The target is a BrnT family toxin from Pseudomonadota.

Target sequence: MINFDWDHGNSAKCEKHGLTRVQIEAMFRAGLHVAPDPEHSSIAEQRFVAIGMTPEGRPAFIAFCWRDGKIRPISARYMHAREVVRYAETFPEIRSRPDH

Starting minibinder sequence: MTDEEFAQIVEQVEDLFRGLEGDLTPGEKQLLLQMIFFLLMKLEKAKRTPLQKRLYEEAKKAYERAVEKLKGVVEIPTEEGIEAFSKIFLGQ

This is the structural model for those sequences.
């Protein structure tokens, strides 16, 4: 399994919006849709964004990089409602809607 | 881009390929393959010098071998898939 690079520099920022390290790690192990993040990338370190579902089935967004053979999460949050709609339109496998 | 800058990105691709040699879940394999694909697209568009072209072709061949091994195991990334992803956050 891939190892994760956690320290004081990223842990609080990644958990700030209610996602735990355990949830973040589970998302990466399950597989995520990934895109480059050119605005925050450098020659020395390329940065990426990933989207997928928590184990509880909530869509989430994670910024991360690959550092020294490990995944380094940088920030994590749940998707906003408009993002959830666009995600469902783009990737049909997630077309369940919460009732209410 | 300088040859040194280009080579630094190639080294990041090589590090991702070393990650693929590990004991990974299918989701983890797909993650790394997507990251490699994105960096190869960046290198393809940036290459200019003969050294850059050679480095790119070596990385591309390694990627093609990885794709052959992973066909039927994971979803293979495409440029269309990347463009679809971008629409989620670039709305209107």
């Amino acid at each position: 399994m891939i190892n994760f690079d956690w320290d004081h520099g990223n842990s609080a920022k990644c958990e700030k919006h209610g996602l735990t390290r355990v949830q973040i790690e589970a998302m990466f192990r399950a597989g995520l849709h990934v895109a480059p993040d050119p605005e925050h990338s450098s020659i020395a370190e390329q940065r990426f964004v990933a989207i997928g579902m928590t184990p509880e089935g909530r869509p989430a967004f994670i910024a991360f990089c690959w550092r020294d053979g490990k995944i380094r999460p940088i920030s994590a949050r749940y998707m906003h409602a408009r993002e959830v709609v666009r995600y469902a339109e783009t990737f049909p496998e997630i077309r369940s809607r919460p009732d209410h | 881009m300088t040859d040194e800058e280009f080579a630094q990105i190639v080294e990041q691709v090589e590090d991702l390929f070393r990650g693929l040699e590990g004991d990974l879940t299918p989701g983890e394999k797909q993650l790394l393959l997507q990251m490699i694909f994105f960096l190869l697209m960046k290198l393809e568009k940036a290459k200019r010098t003969p050294l850059q072209k050679r480095l790119y072709e070596e990385a591309k061949k390694a990627y093609e071998r990885a794709v052959e091994k992973l066909k039927g195991v994971v979803e293979i990334p495409t440029e269309e898939g990347i463009e679809a992803f971008s629409k989620i956050f670039l709305g209107q």

All structures and binding outcomes here are computed, and none is measured.

## Variant 1: E28R + M35I

In the binder's second helix, E28 forms a salt bridge with target R29, touches M1 and hydrogen-bonds to the I2 backbone. Binder M35 lies against target F48, F64 and W66. Carrying E28R + M35I, the modelled complex appears far less stable than with the parent sequence, here the starting design.

R28 keeps the backbone bond but puts a positive charge beside target R29, and I35 no longer reaches W66. Repulsion and poorer packing probably both contribute. Neither replacement is kept.

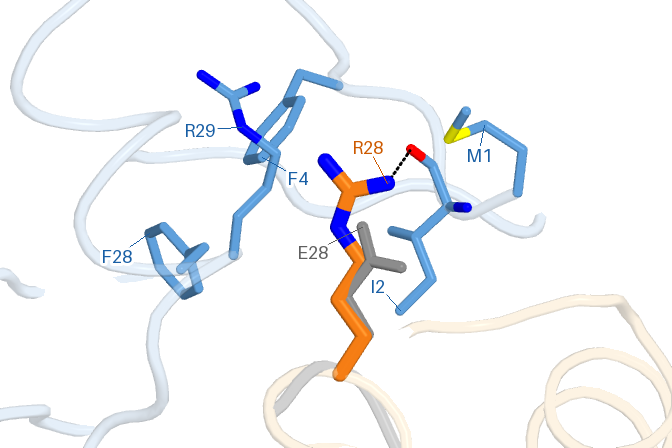
E28R near target M1, I2 and R29, with the old side chain gray, the new one orange and target residues blue. Dashes in these pictures mark polar contacts in a single prediction; the text follows the consensus of the predictions, so the two can differ.

## Variant 2: F85M + I88E

In the binder's tail, F85 touches target H33, V34, A35, V49 and I51, while I88 rests against a patch including target R86, Y87 and F91. The binder bearing F85M + I88E is predicted to engage the target about as tightly as the parent sequence does.

M85 preserves most of the ring's contacts, whereas E88 only grazes target R86 and T90. The original packing at 88 seems dispensable. The parent sequence stands.

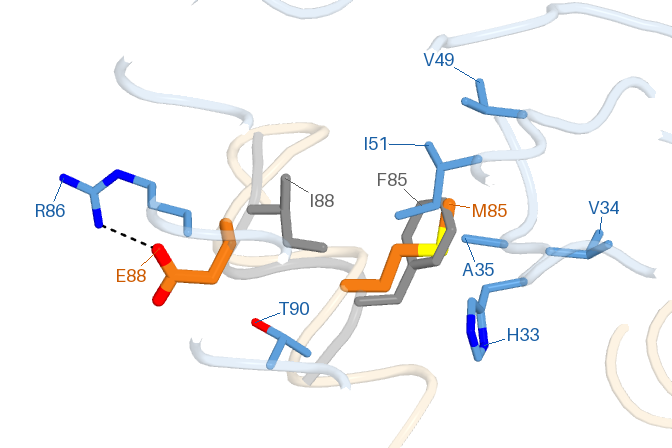
F85M + I88E with target H33, V34, I51, R86 and T90.

## Variant 3: D15Y + I88Y

Binder D15, in the first helix, hydrogen-bonds to target W66 and the G69 backbone. I88 lies against the target patch around R86 and Y87. So here's the deal with D15Y + I88Y: it is predicted to bind worse.

Y15 only brushes target W66, and Y88 only R86. Since variant 2 tolerates a similar loss at 88, the missing hydrogen bonds at 15 are the likelier cause. Both replacements are dropped.

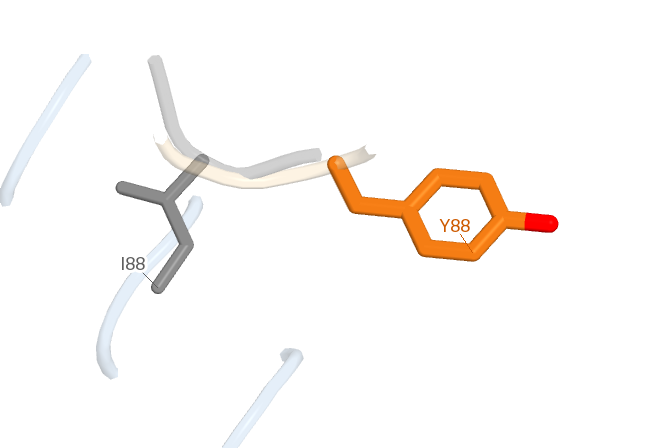
I88Y, with the old binder laid onto the new pose and no target residue close enough to draw.

## Variant 4: E28M + L31F

Binder E28 pairs with target R29 and bonds to the I2 backbone. One turn along, L31 sits among target F28, V34 and I71. With E28M + L31F, the computed complex appears much less stable than with the parent sequence.

M28 stays in contact but makes neither polar interaction, and F31 additionally reaches target F64. As in variant 1, losing the salt bridge is a plausible cause, though the larger ring may also crowd its site. The pair is set aside.

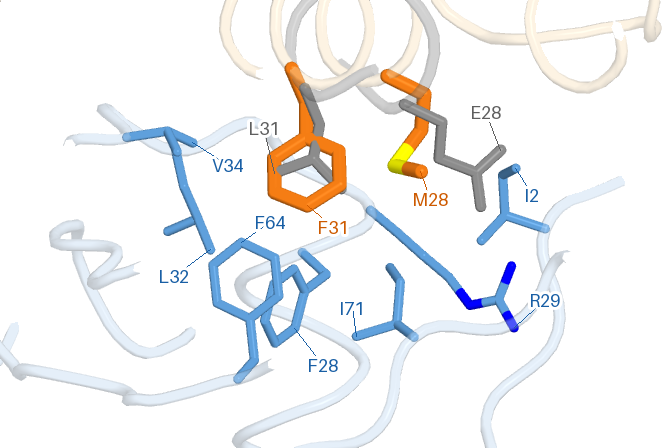
E28M + L31F among target I2, F28, R29, V34, F64 and I71.

## Variant 5: D15E + D23I

Binder D15 bonds to target W66 and G69, and D23, in the loop between helices, pairs backbone to backbone with target M1. The binder bearing D15E + D23I is expected to hold the target about as tightly as the parent sequence does.

E15 keeps the G69 bond and still touches W66, although it approaches the like-charged target D68. I23 keeps the M1 bond, which needs no particular side chain. These retained bonds may explain the tie, and the parent sequence stays.

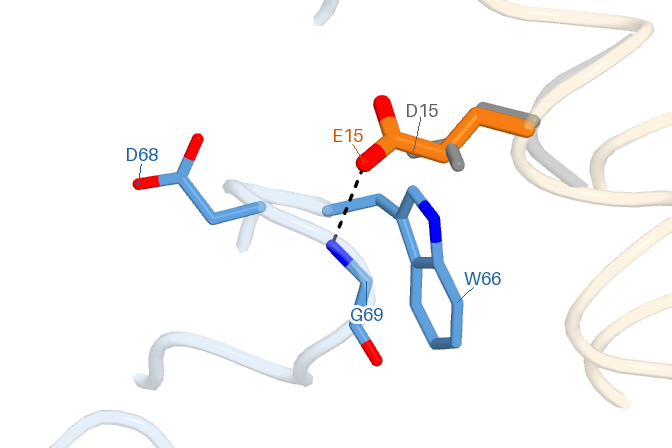
D15E beside target W66, D68 and G69.

## Variant 6: E5S + I9V

Early in the first helix, binder E5 leans on target I43, and I9 skims target I43 and Q46. The prediction for E5S + I9V is that it binds about the same.

Both smaller side chains touch I43, suggesting that this edge of the interface makes few demands on size. Neither is carried forward.

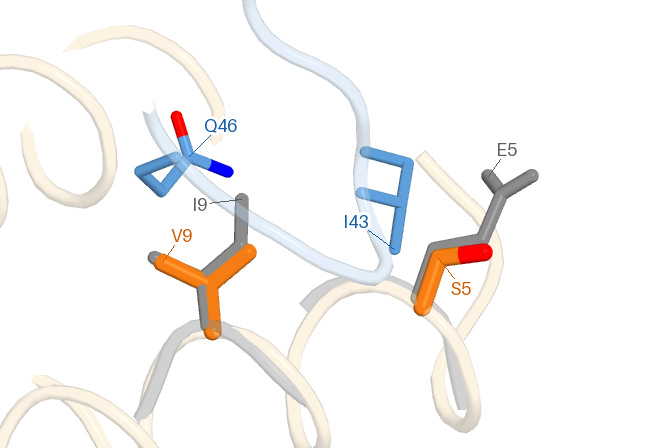
E5S + I9V near target I43 and Q46.

## Variant 7: L24I + F89Y

Binder loop residue L24 touches target M1 and I2, and tail residue F89 touches target I51 and F61. Carrying L24I + F89Y, the modelled complex appears more stable than with the parent sequence.

I24 keeps the same partners, while Y89 lies against target V49 and F61. The tail adjusts around it: binder I88 gains target F61, and F85 trades target V34, A35 and V49 for F91. That repacking may explain the gain, but neither replacement is tested alone. Both enter the parent sequence.

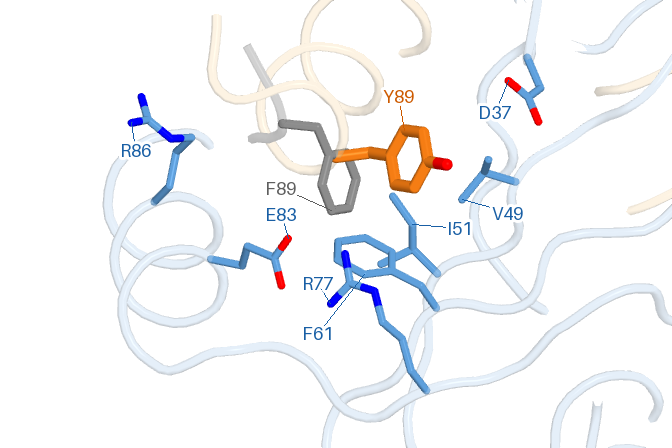
F89Y with target V49, I51, F61 and R77.

## Variant 8: A84D + F85G

Binder A84 only grazes target T90 and F91, while F85 rests on target H33, I51 and F91. The binder bearing A84D + F85G is predicted to engage the target far more tightly than the parent sequence does.

The pose shifts. G85 forms a backbone-to-backbone hydrogen bond with target P36, and D84 lightly touches that neighbourhood. Binder E83 gains a salt bridge with target R86 and contact with Y87, although binder Q34 loses its bonds to the target backbone. A more flexible tail may settle more favorably, but the two replacements cannot be separated here. Both join the parent sequence.

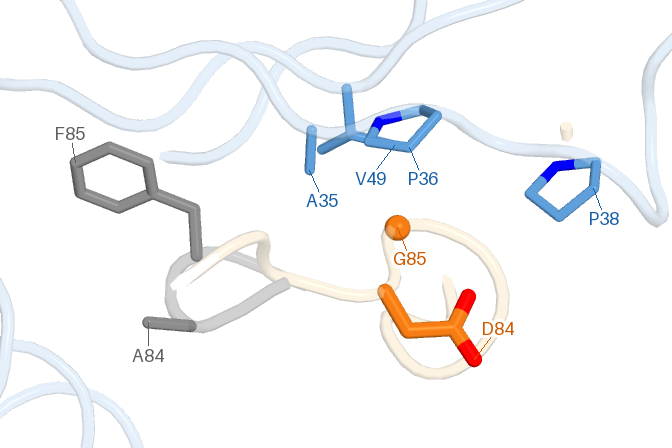
A84D + F85G near target A35, P36, P38 and V49, with the old binder laid onto the new pose.

## Variant 9: D15S + F38I

Binder D15 bonds to target W66 and G69, and F38, in the second helix, covers target V34, A35, P36 and F48. So here's the deal with D15S + F38I: predicted binding is about the same.

The pose moves and binder E83 loses its salt bridge, but S15 still bonds to target W66 and I38 reaches all the ring's partners. An aliphatic side chain seems sufficient at 38. The parent sequence is unchanged.

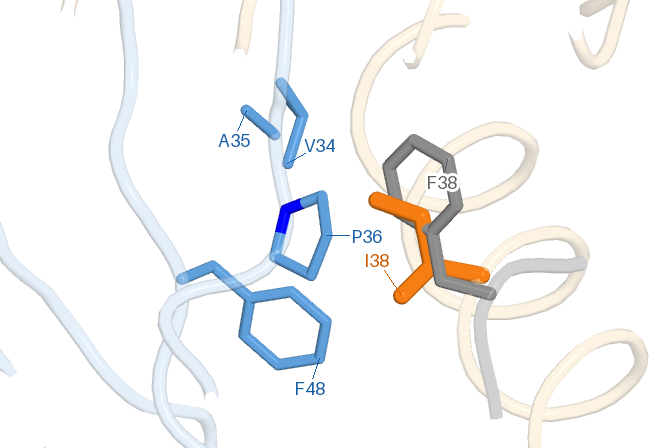
F38I against target V34, A35, P36 and F48.

## Variant 10: Q12R + E83K

Binder Q12 hydrogen-bonds to the target backbone at I43, A44 and Q46. Binder E83 pairs with target R86 and touches Y87 and F91. With Q12R + E83K, the computed complex appears less stable than with the parent sequence.

R12 loses those backbone bonds, and K83 merely brushes target P36. Binder K42 also lets go of target Q46. Giving up polar contacts at both sites, with little in exchange, probably explains the drop. Neither replacement is kept.

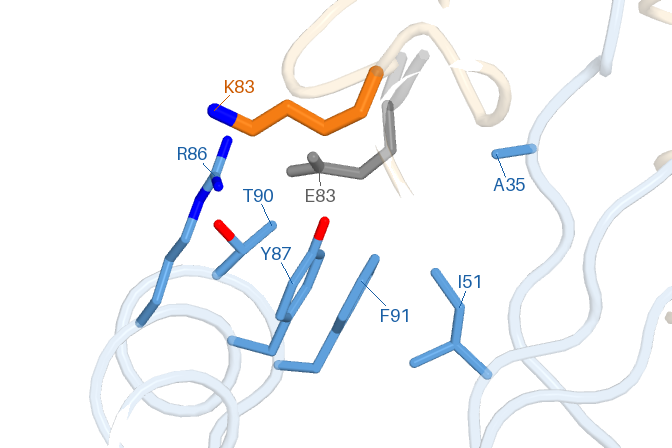
E83K with target R86, Y87, T90 and F91.

## Variant 11: D23F + L90Y

Binder D23 bonds through its backbone to target M1. L90 nestles among target V49, F61, A63, A76 and R77, its backbone bonded to S75. The binder bearing D23F + L90Y is predicted to engage the target far less tightly than the parent sequence does.

F23 keeps its bond, but Y90 leaves the pocket for target H40, and binder G91 loses its bond to target K13. Since position 23 tolerates isoleucine in variant 5, the likelier cause is a tyrosine too bulky for the leucine's site. The pair is dropped.

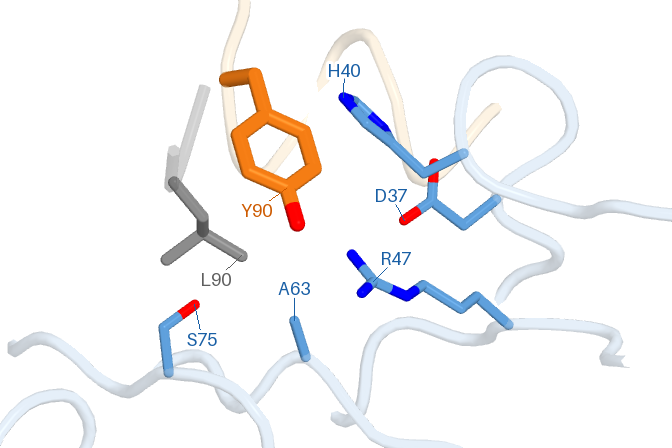
L90Y near target H40, A63 and S75, with the old binder laid onto the new pose.

## Variant 12: I24V + D84N

Binder I24 touches target M1, and D84 skims target A35, P36 and P38. The prediction for I24V + D84N is that it binds worse.

V24 touches target I2 instead, N84 has no consistent partner, and binder Q92 loses target A63. These small changes do not clearly explain the result. The parent sequence retains I24 and D84.

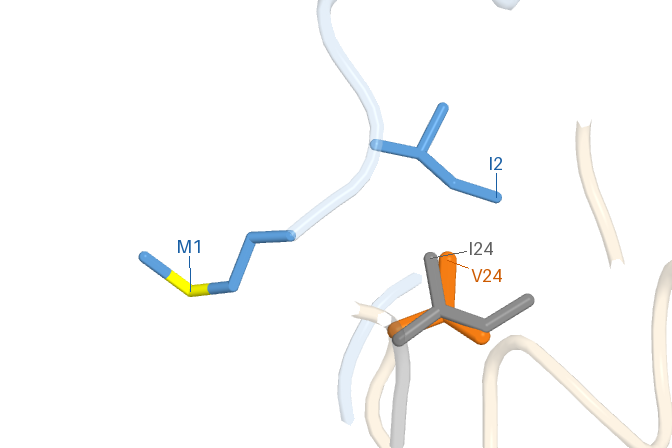
I24V beside target M1 and I2.

## Variant 13: F38I + G85F

Binder F38 covers target V34 through P36 and F48, while G85 bonds to the P36 backbone. Carrying F38I + G85F, the modelled complex appears about as stable as with the parent sequence.

I38 again keeps the same partners. In a shifted pose, the P36 bond and binder E83's salt bridge disappear, but F85 meets target H33 and F91, and binder Q34 regains its bonds to the target backbone. These exchanges may balance, so glycine alone seems not to explain variant 8. Nothing is carried forward.

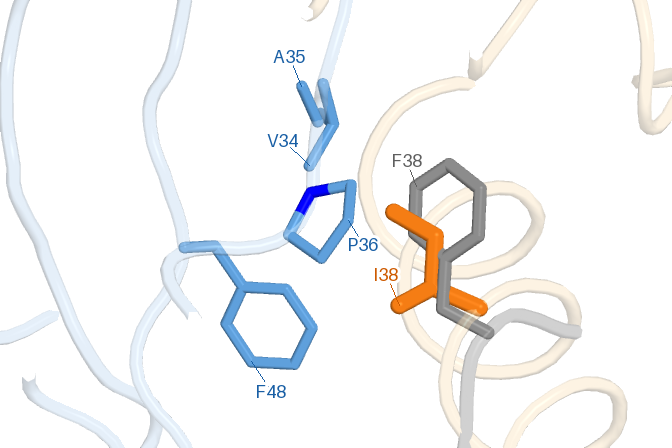
F38I with target V34, A35, P36 and F48.

## Variant 14: D15S + G85F

Binder D15 bonds to target W66 and G69, and G85 to target P36. The binder bearing D15S + G85F is expected to hold the target less tightly than the parent sequence does.

S15 keeps only a W66 bond, and F85 settles around target V49, I51 and F61. As the pose shifts, binder F38 loses target F48 and binder E83 loses its salt bridge. Each replacement is tolerated alongside F38I, so small costs may add up here. The parent sequence stands.

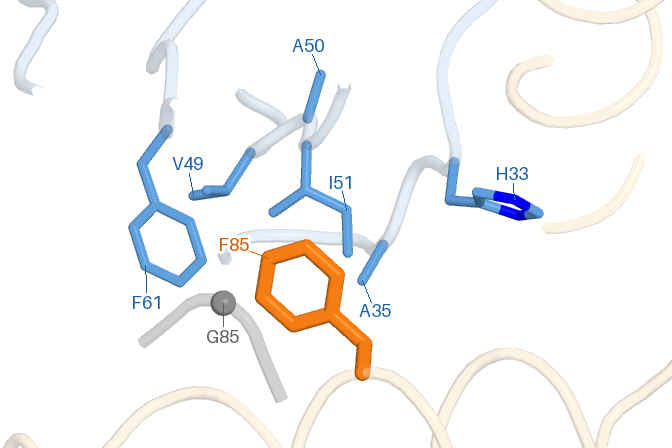
G85F among target A35, V49, I51 and F61, with the old binder laid onto the new pose.

## Variant 15: L39V + I82L

Binder L39 lies against target Q46 and F48, and I82 against target P36. So here's the deal with L39V + I82L: it is predicted to bind about the same.

Both new side chains keep their predecessors' partners, suggesting that hydrophobic character matters more here than exact shape. Neither is adopted.

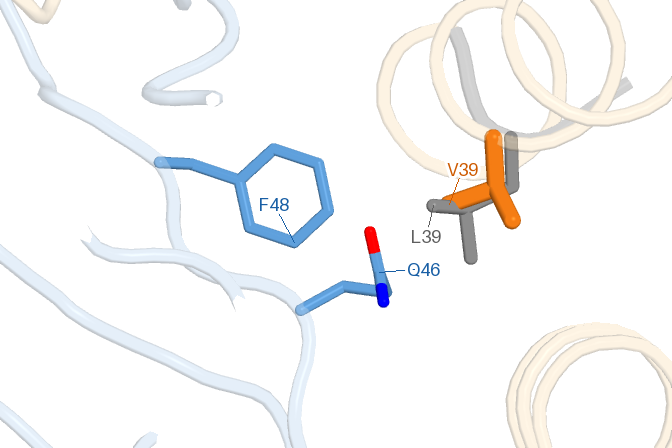
L39V beside target Q46 and F48.

## Variant 16: Q12K + E83W

Binder Q12 bonds to the target loop from I43 to Q46, and binder E83 pairs with target R86. With Q12K + E83W, the computed complex appears about as stable as with the parent sequence.

K12 bonds to the target W66 backbone instead, and W83 spreads over target V34, A35, V49, I51, Y87 and F91. Unlike in variant 10, new contacts seem to make up for the lost polar ones. The parent sequence stays.

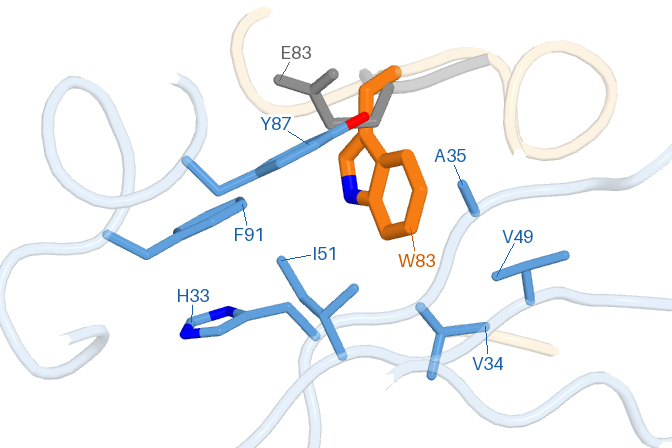
E83W among target V34, A35, V49, I51, Y87 and F91.

## What the predictions favor

The best design is variant 8, which carries L24I + A84D + F85G + F89Y and is predicted to bind far better than the start, with a confidently modelled interface.

Final sequence: MTDEEFAQIVEQVEDLFRGLEGDITPGEKQLLLQMIFFLLMKLEKAKRTPLQKRLYEEAKKAYERAVEKLKGVVEIPTEEGIEDGSKIYLGQ

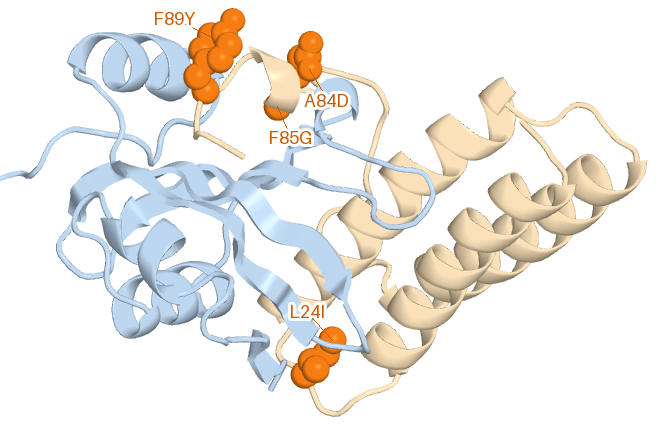
The final complex, with the target pale blue, the binder pale orange and side chains that differ from the start as orange spheres.

Because the replacements come in pairs, preferences at single positions are inferences. On the binder's second helix, the predictions favor glutamate at 28, facing target R29, and a hydrophobic face at 31, 35, 38 and 39 over target V34, F48 and F64. Smaller aliphatic residues are tolerated at 38 and 39, while L31 and M35 are safest retained. On the first helix, they favor hydrogen-bonding side chains: glutamine at 12 for the target backbone around A44, and aspartate or a similar polar residue at 15 for target W66. Binder positions 5, 9 and 23 appear more permissive.

In the tail, the predictions favor leucine at 90, in the pocket lined by target V49, F61 and A63. They also favor binder D84 together with G85, and Y89 together with the loop's I24. Binder position 83 can use either an acid against target R86 or a large aromatic on the nearby hydrophobic surface.

The changes to avoid are those that accompany weaker predicted binding: removing the acid at 28, placing tyrosine at 15 or 90, combining I24V with D84N or D15S with G85F, and giving up the polar contacts at 12 and 83 without new packing in return.